# Nanobody variants against a ribonuclease P protein

The target was the ribonuclease P protein component from Bdellovibrionota.

Target sequence: MLEVQKRLRHSWEFRRFFGQSQTIRLSECLVYFMKNEQDTFRLGITMKARGNSVQRNRVKREIREAFRALSPLLGKKDYNVVVPSSKKLVFPYQRMLRQALGHEFRQALLKDEIEPAGTGNGKASQ

Starting nanobody, numbered sequentially along the chain: EVQLVESGGGVVQPGGSLRLSCVASRISYRLPNVAWYRQTPGNQRDWLATIDSFGDKEYADSVKGRFTVSRDNAKNTVYLQMNSLRPEDTALYYCRDLNKNYWGQGTLVTVSS

Here is the predicted structure of the unmutated complex.
Amino acid sequence: MLEVQKRLRHSWEFRRFFGQSQTIRLSECLVYFMKNEQDTFRLGITMKARGNSVQRNRVKREIREAFRALSPLLGKKDYNVVVPSSKKLVFPYQRMLRQALGHEFRQALLKDEIEPAGTGNGKASQ
Amino acid sequence: EVQLVESGGGVVQPGGSLRLSCVASRISYRLPNVAWYRQTPGNQRDWLATIDSFGDKEYADSVKGRFTVSRDNAKNTVYLQMNSLRPEDTALYYCRDLNKNYWGQGTLVTVSS
């Protein structure tokens, strides 16, 4: 279970994302990120998709468990995972979200690049 | 390199409307998540609105109900519709690509009688 100290809870903590954050789009969600001044990562969840409290809490739990598993890669950044309004919080979304975080997001973190260079044909890319 | 280009600024009377446009300098570059900001002299840039690649929108409280962000994917353009303009909306307006952190040079909006 993700520790409470690693959770964003207050509205002013989420407001920080509007000015300075960058994003990465995954197949099932968006991840906003920015540097923090803490000793570790912190996680916020913005639930735009509709659902009852049981459905929302299941999805939040999946996100928190994924971040716990990714801890060694997350660094000293604040993250805000946005669950889009277009998603339905029923099976199979939880599984697809888990896979997107466990694979797509993990790969982005391993590249130390939250978004690939789109137009550069970068000499470092294949 | 890619730059964003804002357009549509100008002088308008209070209560008037303007529509700003945001495009990329290269036609092959598809705009992903885009946010609008404004800046007055001596102040930091204030966030106004965001439209993401899933189509979800967010607004700052100061503009909610008056401003609308939208996109036209066929034209690869993001818009900011500004209605019921007030003198305090006078500012330099910027769009920003949140994925690559690209900015535009800004377009000036002046609201005065």
């Amino acid at each position: 279970m993700l520790e409470v100290q690693k959770r964003l809870r207050h509205s002013w903590e989420f407001r920080r994302f509007f000015g300075q954050s960058q994003t990465i789009r995954l197949s099932e969600c968006l991840v906003y990120f920015m540097k923090n001044e803490q000793d570790t990562f912190r996680l916020g969840i913005t639930m735009k998709a509709r659902g009852n409290s049981v459905q929302r809490n299941r999805v939040k739990r999946e996100i928190r468990e994924a971040f716990r598993a990714l801890s060694p890669l997350l660094g000293k950044k604040d993250y805000n995972v946005v669950v889009p309004s277009s998603k339905k919080l029923v099976f199979p979304y939880q599984r697809m979200l888990r896979q997107a975080l466990g694979h797509e997001f993990r790969q982005a973190l391993l590249k130390d690049e939250i978004e690939p260079a789109g137009t550069g044909n970068g000499k470092a890319s294949q | 390199e890619v730059q964003l280009v804002e357009s549509g600024g100008g002088v308008v009377q209070p209560g008037g409307s303007l529509r700003l446009s945001c495009v990329a300098s290269r036609i092959s570059y598809r705009l992903p998540n885009v946010a609008w900001y404004r800046q007055t002299p001596g102040n930091q840039r204030d966030w106004l609105a965001t439209i993401d690649s899933f189509g979800d929108k967010e607004y700052a409280d100061s503009v909610k109900g008056r401003f609308t962000v939208s996109r036209d994917n066929a034209k690869n353009t993001v818009y900011l519709q500004m209605n019921s303009l007030r003198p305090e909306d006078t500012a330099l307006y910027y769009c920003r690509d949140l994925n690559k952190n690209y900015w535009g040079q800004g377009t000036l909006v002046t609201v005065s009688s």

All structures and outcomes here are model predictions, unverified by experiment.

## 1. F54Y, D56R and R96G

In the binder's CDR2, F54 rested against target R25, C29, L30, P84 and K87, while D56 lay against target K48 and hydrogen-bonded to S85. In CDR3, R96 hydrogen-bonded to the backbone of target S21.

Computed binding was far weaker than for the starting design, which remained the parent. No reliable pose emerged. Arginine near target K48 could cause repulsion, and glycine cannot replace a side-chain bond, but these effects were not separated.

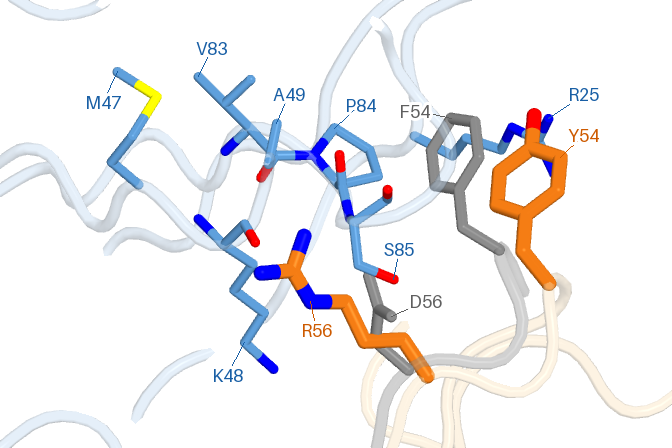
F54Y and D56R near target R25, K48, P84 and S85, with old side chains gray, new ones orange and target residues blue. Each close-up shows one of several predicted models, with close polar atoms joined by dashes; the discussion ignores those that don't recur across predictions.

## 2. S53N, N99Y and N101P

Binder S53, in CDR2, hydrogen-bonded to target R25. In CDR3, N99 bonded to target T23 and, through its backbone, to Q22, which binder N101 also touched.

With these changes, the binder was predicted to fall far below the parent. It had no dependable placement. Proline may have distorted CDR3, though either other change could have contributed.

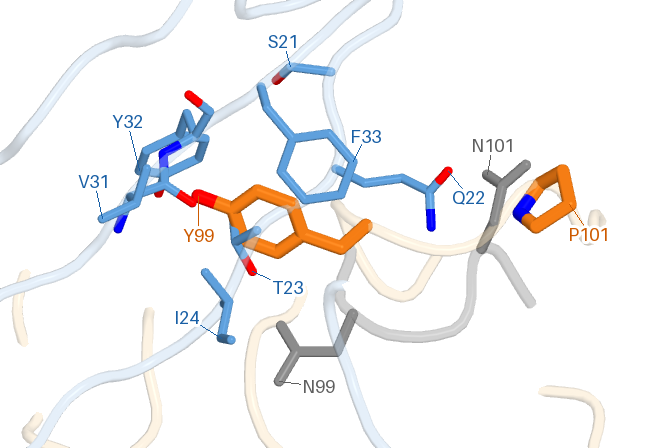
N99Y and N101P beside target Q22, T23 and I24.

## 3. N99Y

This variant isolated the change at binder N99, the partner of target Q22 and T23.

The model suggested poorer binding. Tyrosine kept the backbone bond to Q22 and leaned on target I24, but lost the bond to T23. A bulky ring probably suited this site less well.

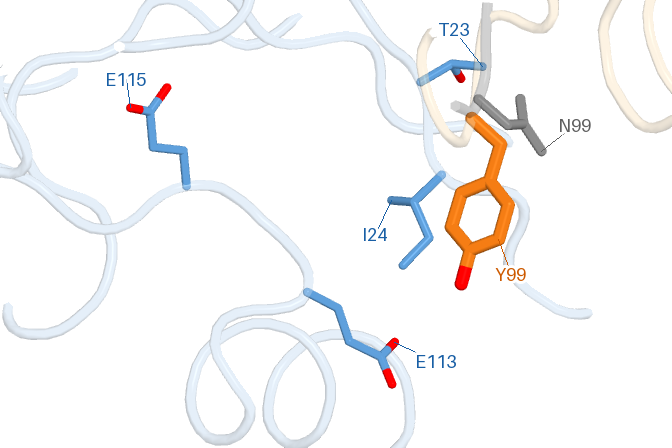
N99Y near target T23 and I24.

## 4. S53K

This change replaced the small binder serine that bonded to target R25.

Predicted binding was greatly diminished, and the model could not settle on a pose. A long, positive side chain next to arginine plausibly brought both crowding and repulsion.

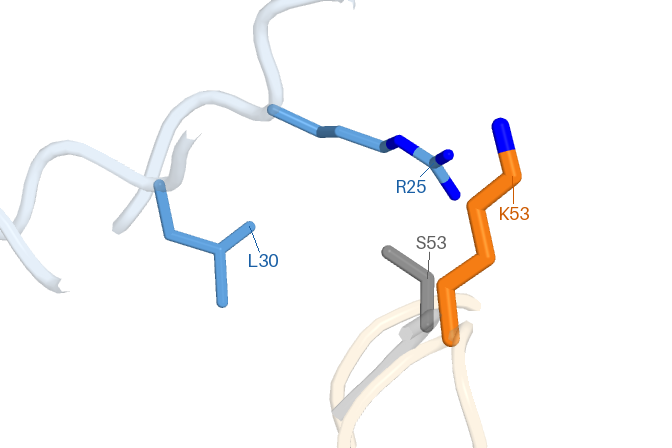
S53K with target R25 and L30.

## 5. N33F, L98V and K100V

Binder N33, in CDR1, hydrogen-bonded to target T23. In CDR3, L98 lay against T23 and bonded with it backbone to backbone, while K100 only grazed target Q22.

Much weaker binding was computed, with no trustworthy pose. Phenylalanine may have crowded T23, or the branched valines may have disturbed the backbone pairing.

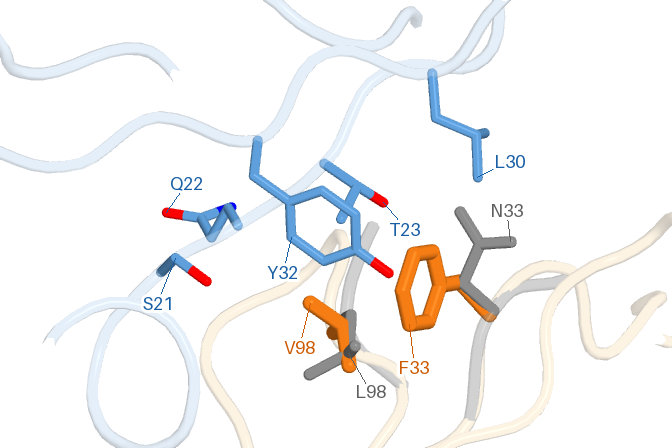
N33F and L98V around target T23, L30 and Y32.

## 6. F54Y and N99K

The ring of binder F54 covered the patch around target L30 and P84, and binder N99 bonded to target Q22 and T23.

This variant was expected to perform far worse than the parent. Its placement was uncertain. The added hydroxyl might have lacked a partner, and lysine might have been too long, but neither was tested alone.

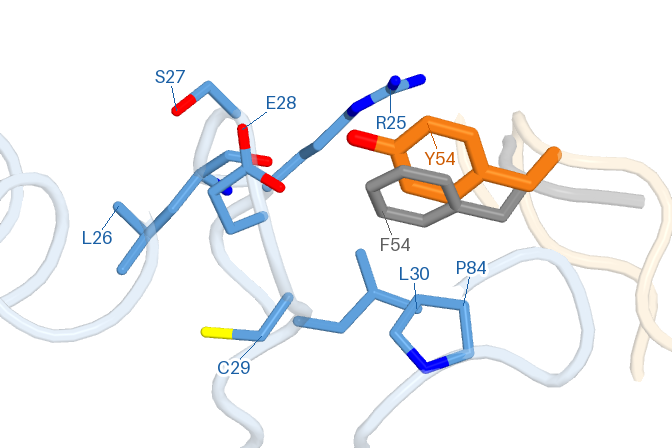
F54Y among target R25, C29, L30 and P84.

## 7. D56E

Binder D56 sat against target K48 and S85, bonding to both the side chain and backbone of S85.

The prediction pointed to much poorer binding, without a reliable pose. Glutamate keeps the charge but adds a methylene, so the site probably depended on aspartate's exact reach.

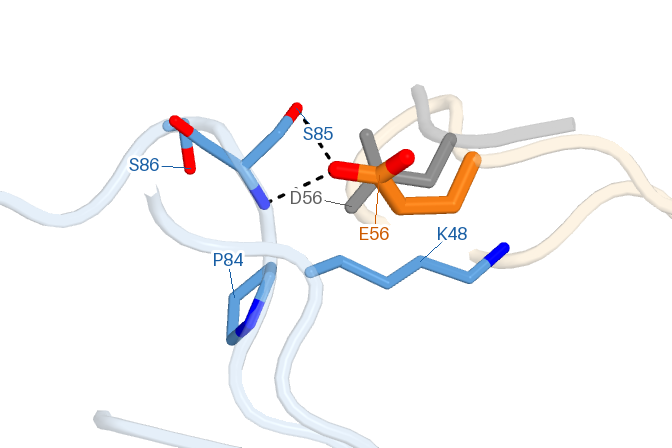
D56E beside target K48, P84 and S85.

## 8. F54M, R96S and L98D

Binder F54 covered target L30 and P84, R96 reached the backbone of target S21, and L98 paired with target T23.

Modelled binding dropped sharply, and no convincing complex formed. Losing a ring, shortening the arginine and charging a hydrophobic position could each have been costly.

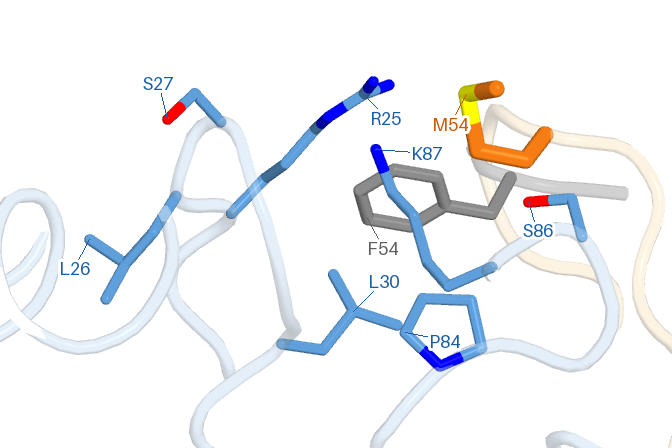
F54M near target R25, L30, P84 and K87.

## 9. E58D

Binder E58, in CDR2, lay along target K48 and formed a salt bridge with it.

Tighter binding was computed, and this variant became the parent. Aspartate kept the salt bridge while giving up the packing against K48. A shorter, less flexible acid may have held the charge pair more economically, although the contacts alone did not explain the gain.

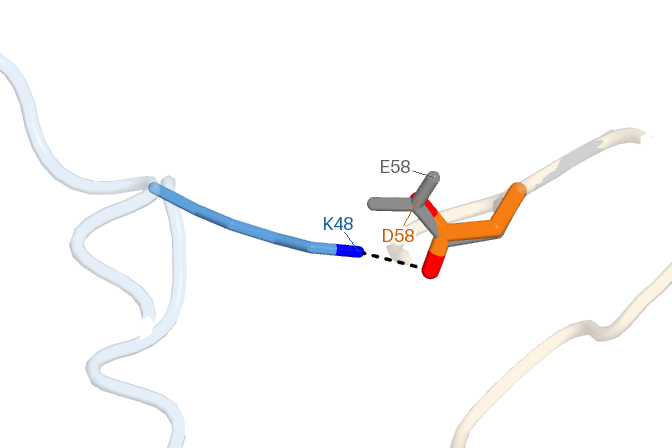
E58D with target K48.

## 10. F54S and N99Q

In the new parent, binder F54 still covered target R25, C29, L30 and P84. Binder N99 kept its backbone bond to target Q22 and now simply rested on T23.

With both changes, the binder was predicted to trail the parent badly, and its pose was unresolved. Serine would leave much of the hydrophobic patch uncovered, though the longer glutamine may also have mattered.

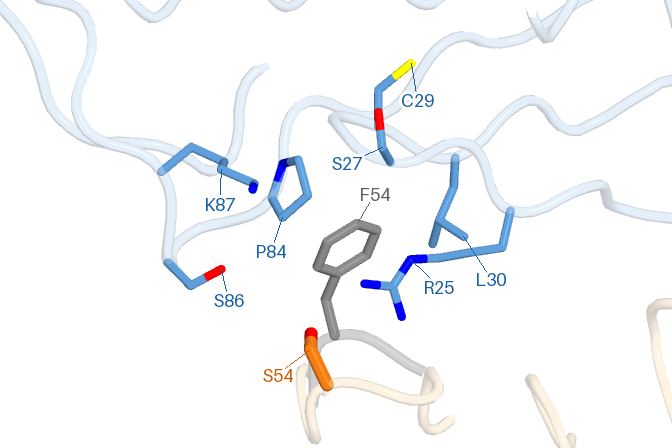
F54S facing target R25, C29, L30 and P84.

## 11. N99H and N101R

Both CDR3 asparagines contacted target Q22, and N99 also touched target T23.

The model indicated poorer binding. Yet H99 kept the Q22 bond and added one to the T23 backbone, R101 touched target Q22 and A117, and binder N33 regained its bond to T23. These contacts did not explain the loss; the larger side chains may have carried a cost of their own.

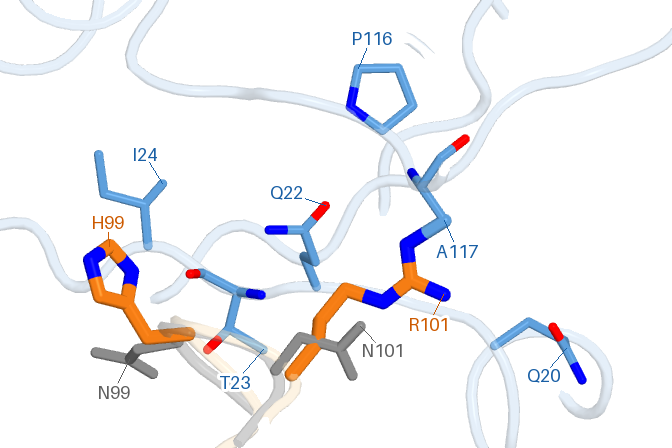
N99H and N101R near target Q22, T23 and A117.

## 12. L98M, N99G and N101D

Binder L98 paired with the backbone of target T23, N99 contacted target Q22 and T23, and N101 rested on Q22.

Predicted binding was about the same, so the parent was retained. M98 and G99 preserved the backbone bonds, and methionine reached target Y32, while G99 lost the T23 contact and D101 only brushed Q22. Gains and losses may have cancelled.

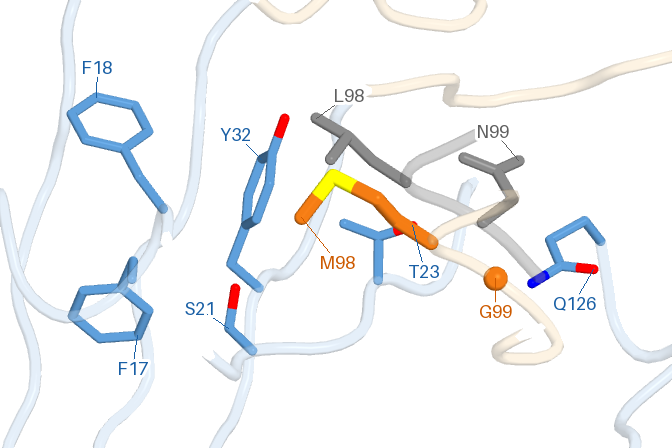
L98M and N99G near target S21, T23 and Y32.

## 13. D52E and F54V

These CDR2 positions shared target L30: binder D52 lay against it, and F54 spanned it along with R25, C29 and P84.

Computed binding was far weaker, with no credible pose. Lengthening one side chain while shrinking its neighbor probably spoiled their joint fit.

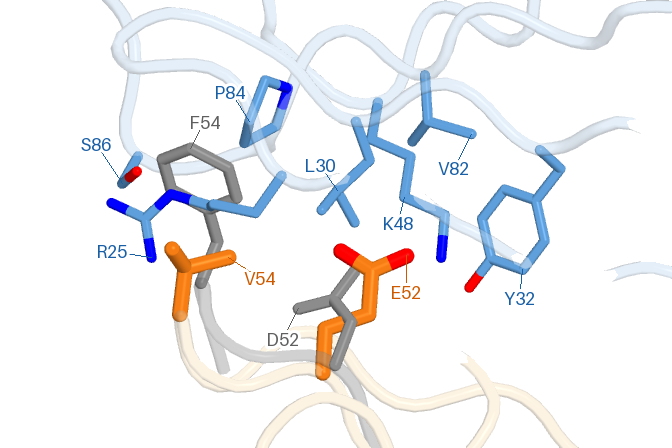
D52E and F54V around target R25, L30 and P84.

## 14. N33A and L98M

Binder N33 rested on target T23, and L98 bonded to the T23 backbone.

This variant was predicted to outperform the parent and replaced it. M98 kept the backbone bond and settled against target Y32, while A33 lightly touched T23 and Y32. Alanine may have made room for methionine, whose flexible, sulfur-containing chain suits aromatic rings, but neither change was isolated.

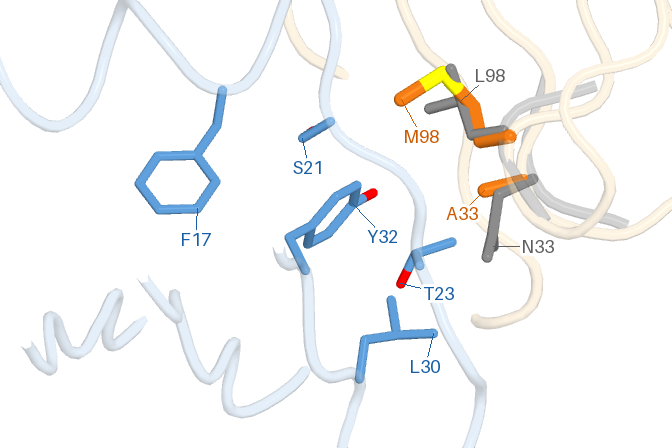
N33A and L98M beside target T23 and Y32.

## 15. P32N, K57S and N99G

Binder P32, in CDR1, had no consistent target contact. K57, in CDR2, skimmed target K48, and N99 made its backbone bond to target Q22.

The model suggested better binding, and all three changes were carried forward. N32 brushed target T23 and R25, S57 stayed marginally in touch with K48, and G99 kept the bond. The contacts changed too little to explain the gain, though removing a positive charge near K48 or relaxing the loops may have helped.

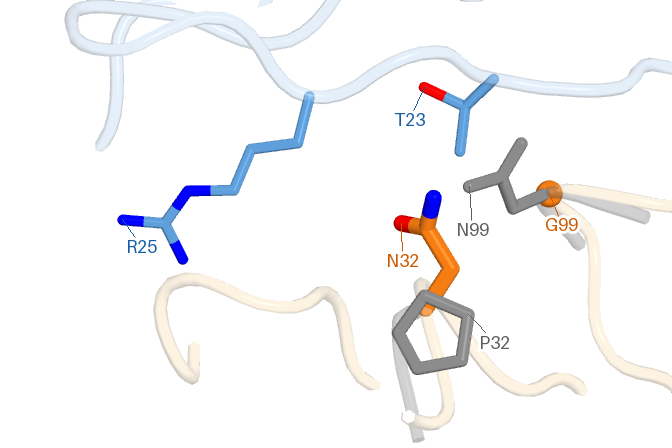
P32N and N99G near target T23 and R25.

## 16. N101L

Binder N101, in CDR3, lay against target Q22.

Predicted binding was greatly reduced. Leucine touched target Q22 and P116, but the pose shifted. Binder W47 gained contact with target G19, while Y37 and R96 lost their bonds to the backbone of target F18 and S21, and D56 no longer rested on target S85. Accommodating leucine apparently pulled the binder off more valuable contacts.

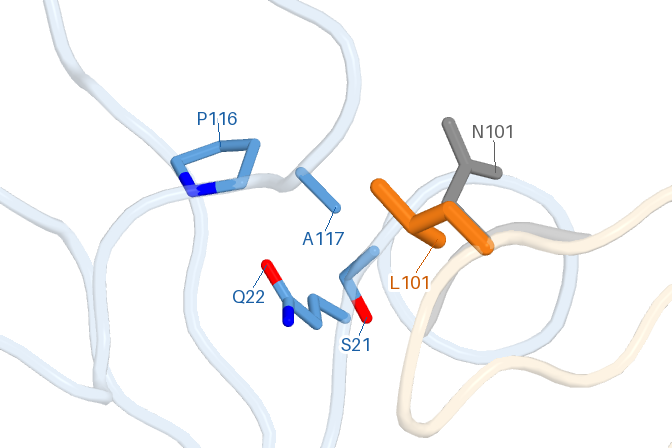
N101L near target Q22, P116 and A117.

## 17. D52L and S53E

Binder D52 touched target L30, and S53 now bonded to target R25 through its backbone.

Much weaker binding was computed, with no dependable pose. Leucine beside L30 and glutamate beside R25 look complementary, but the larger side chains may not have fitted this part of CDR2.

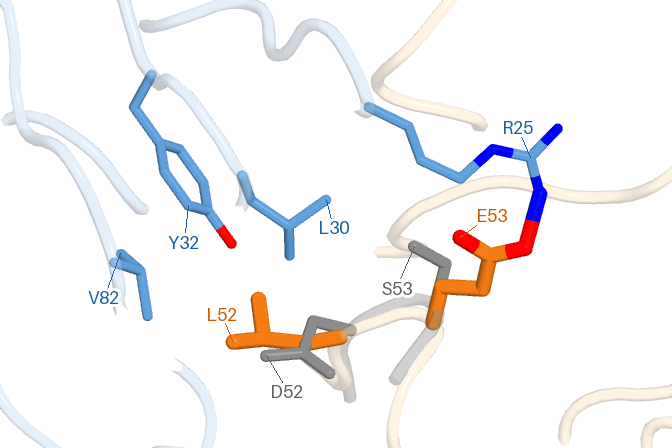
D52L and S53E near target R25, L30 and Y32.

## What this target wants from a binder

The best design was variant 15, carrying P32N, N33A, K57S, E58D, L98M and N99G. It had a confidently modelled interface and was predicted to bind far better than the starting nanobody.

Final sequence: EVQLVESGGGVVQPGGSLRLSCVASRISYRLNAVAWYRQTPGNQRDWLATIDSFGDSDYADSVKGRFTVSRDNAKNTVYLQMNSLRPEDTALYYCRDMGKNYWGQGTLVTVSS

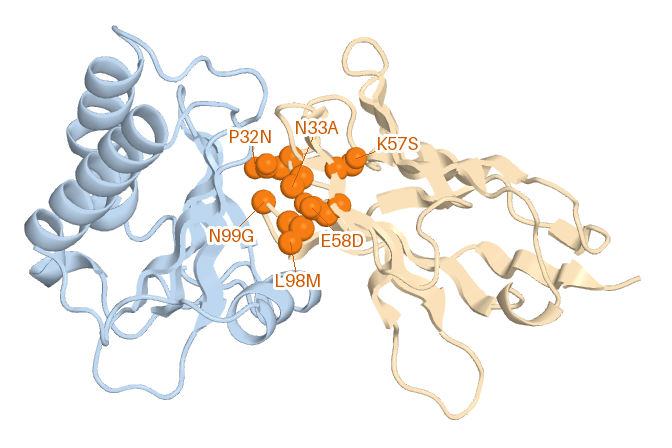
The final complex, with the target pale blue, the binder pale orange and side chains that differ from the start as orange spheres.

In CDR2, the predictions favor a close fit: aspartate at 52 against target L30, a small serine at 53 beside target R25, and phenylalanine at 54 over L30 and P84. Every variant altering 52 or 54 fared far worse, though always with other changes present. Short acids are favored around target K48, with binder D56 bonding to target S85 and D58 forming the salt bridge.

In CDR3, the predictions favor preserving the backbone bonds from binder 98 and 99 to target T23 and Q22. Methionine at 98 reached target Y32, with alanine at 33 nearby, and glycine sufficed at 99. Asparagine or perhaps aspartate suits 101. Binder R96 bonded to the backbone of target G19, Q20 and S21, while framework Y37 and W47, never varied, held the region around target F18.

The predictions argue against lysine at 53, glutamate at 56, tyrosine at 99 and leucine at 101, each of which lowered modelled binding on its own. On this target, preserving fit and backbone hydrogen bonds looks more promising than reaching for extra contacts with larger side chains.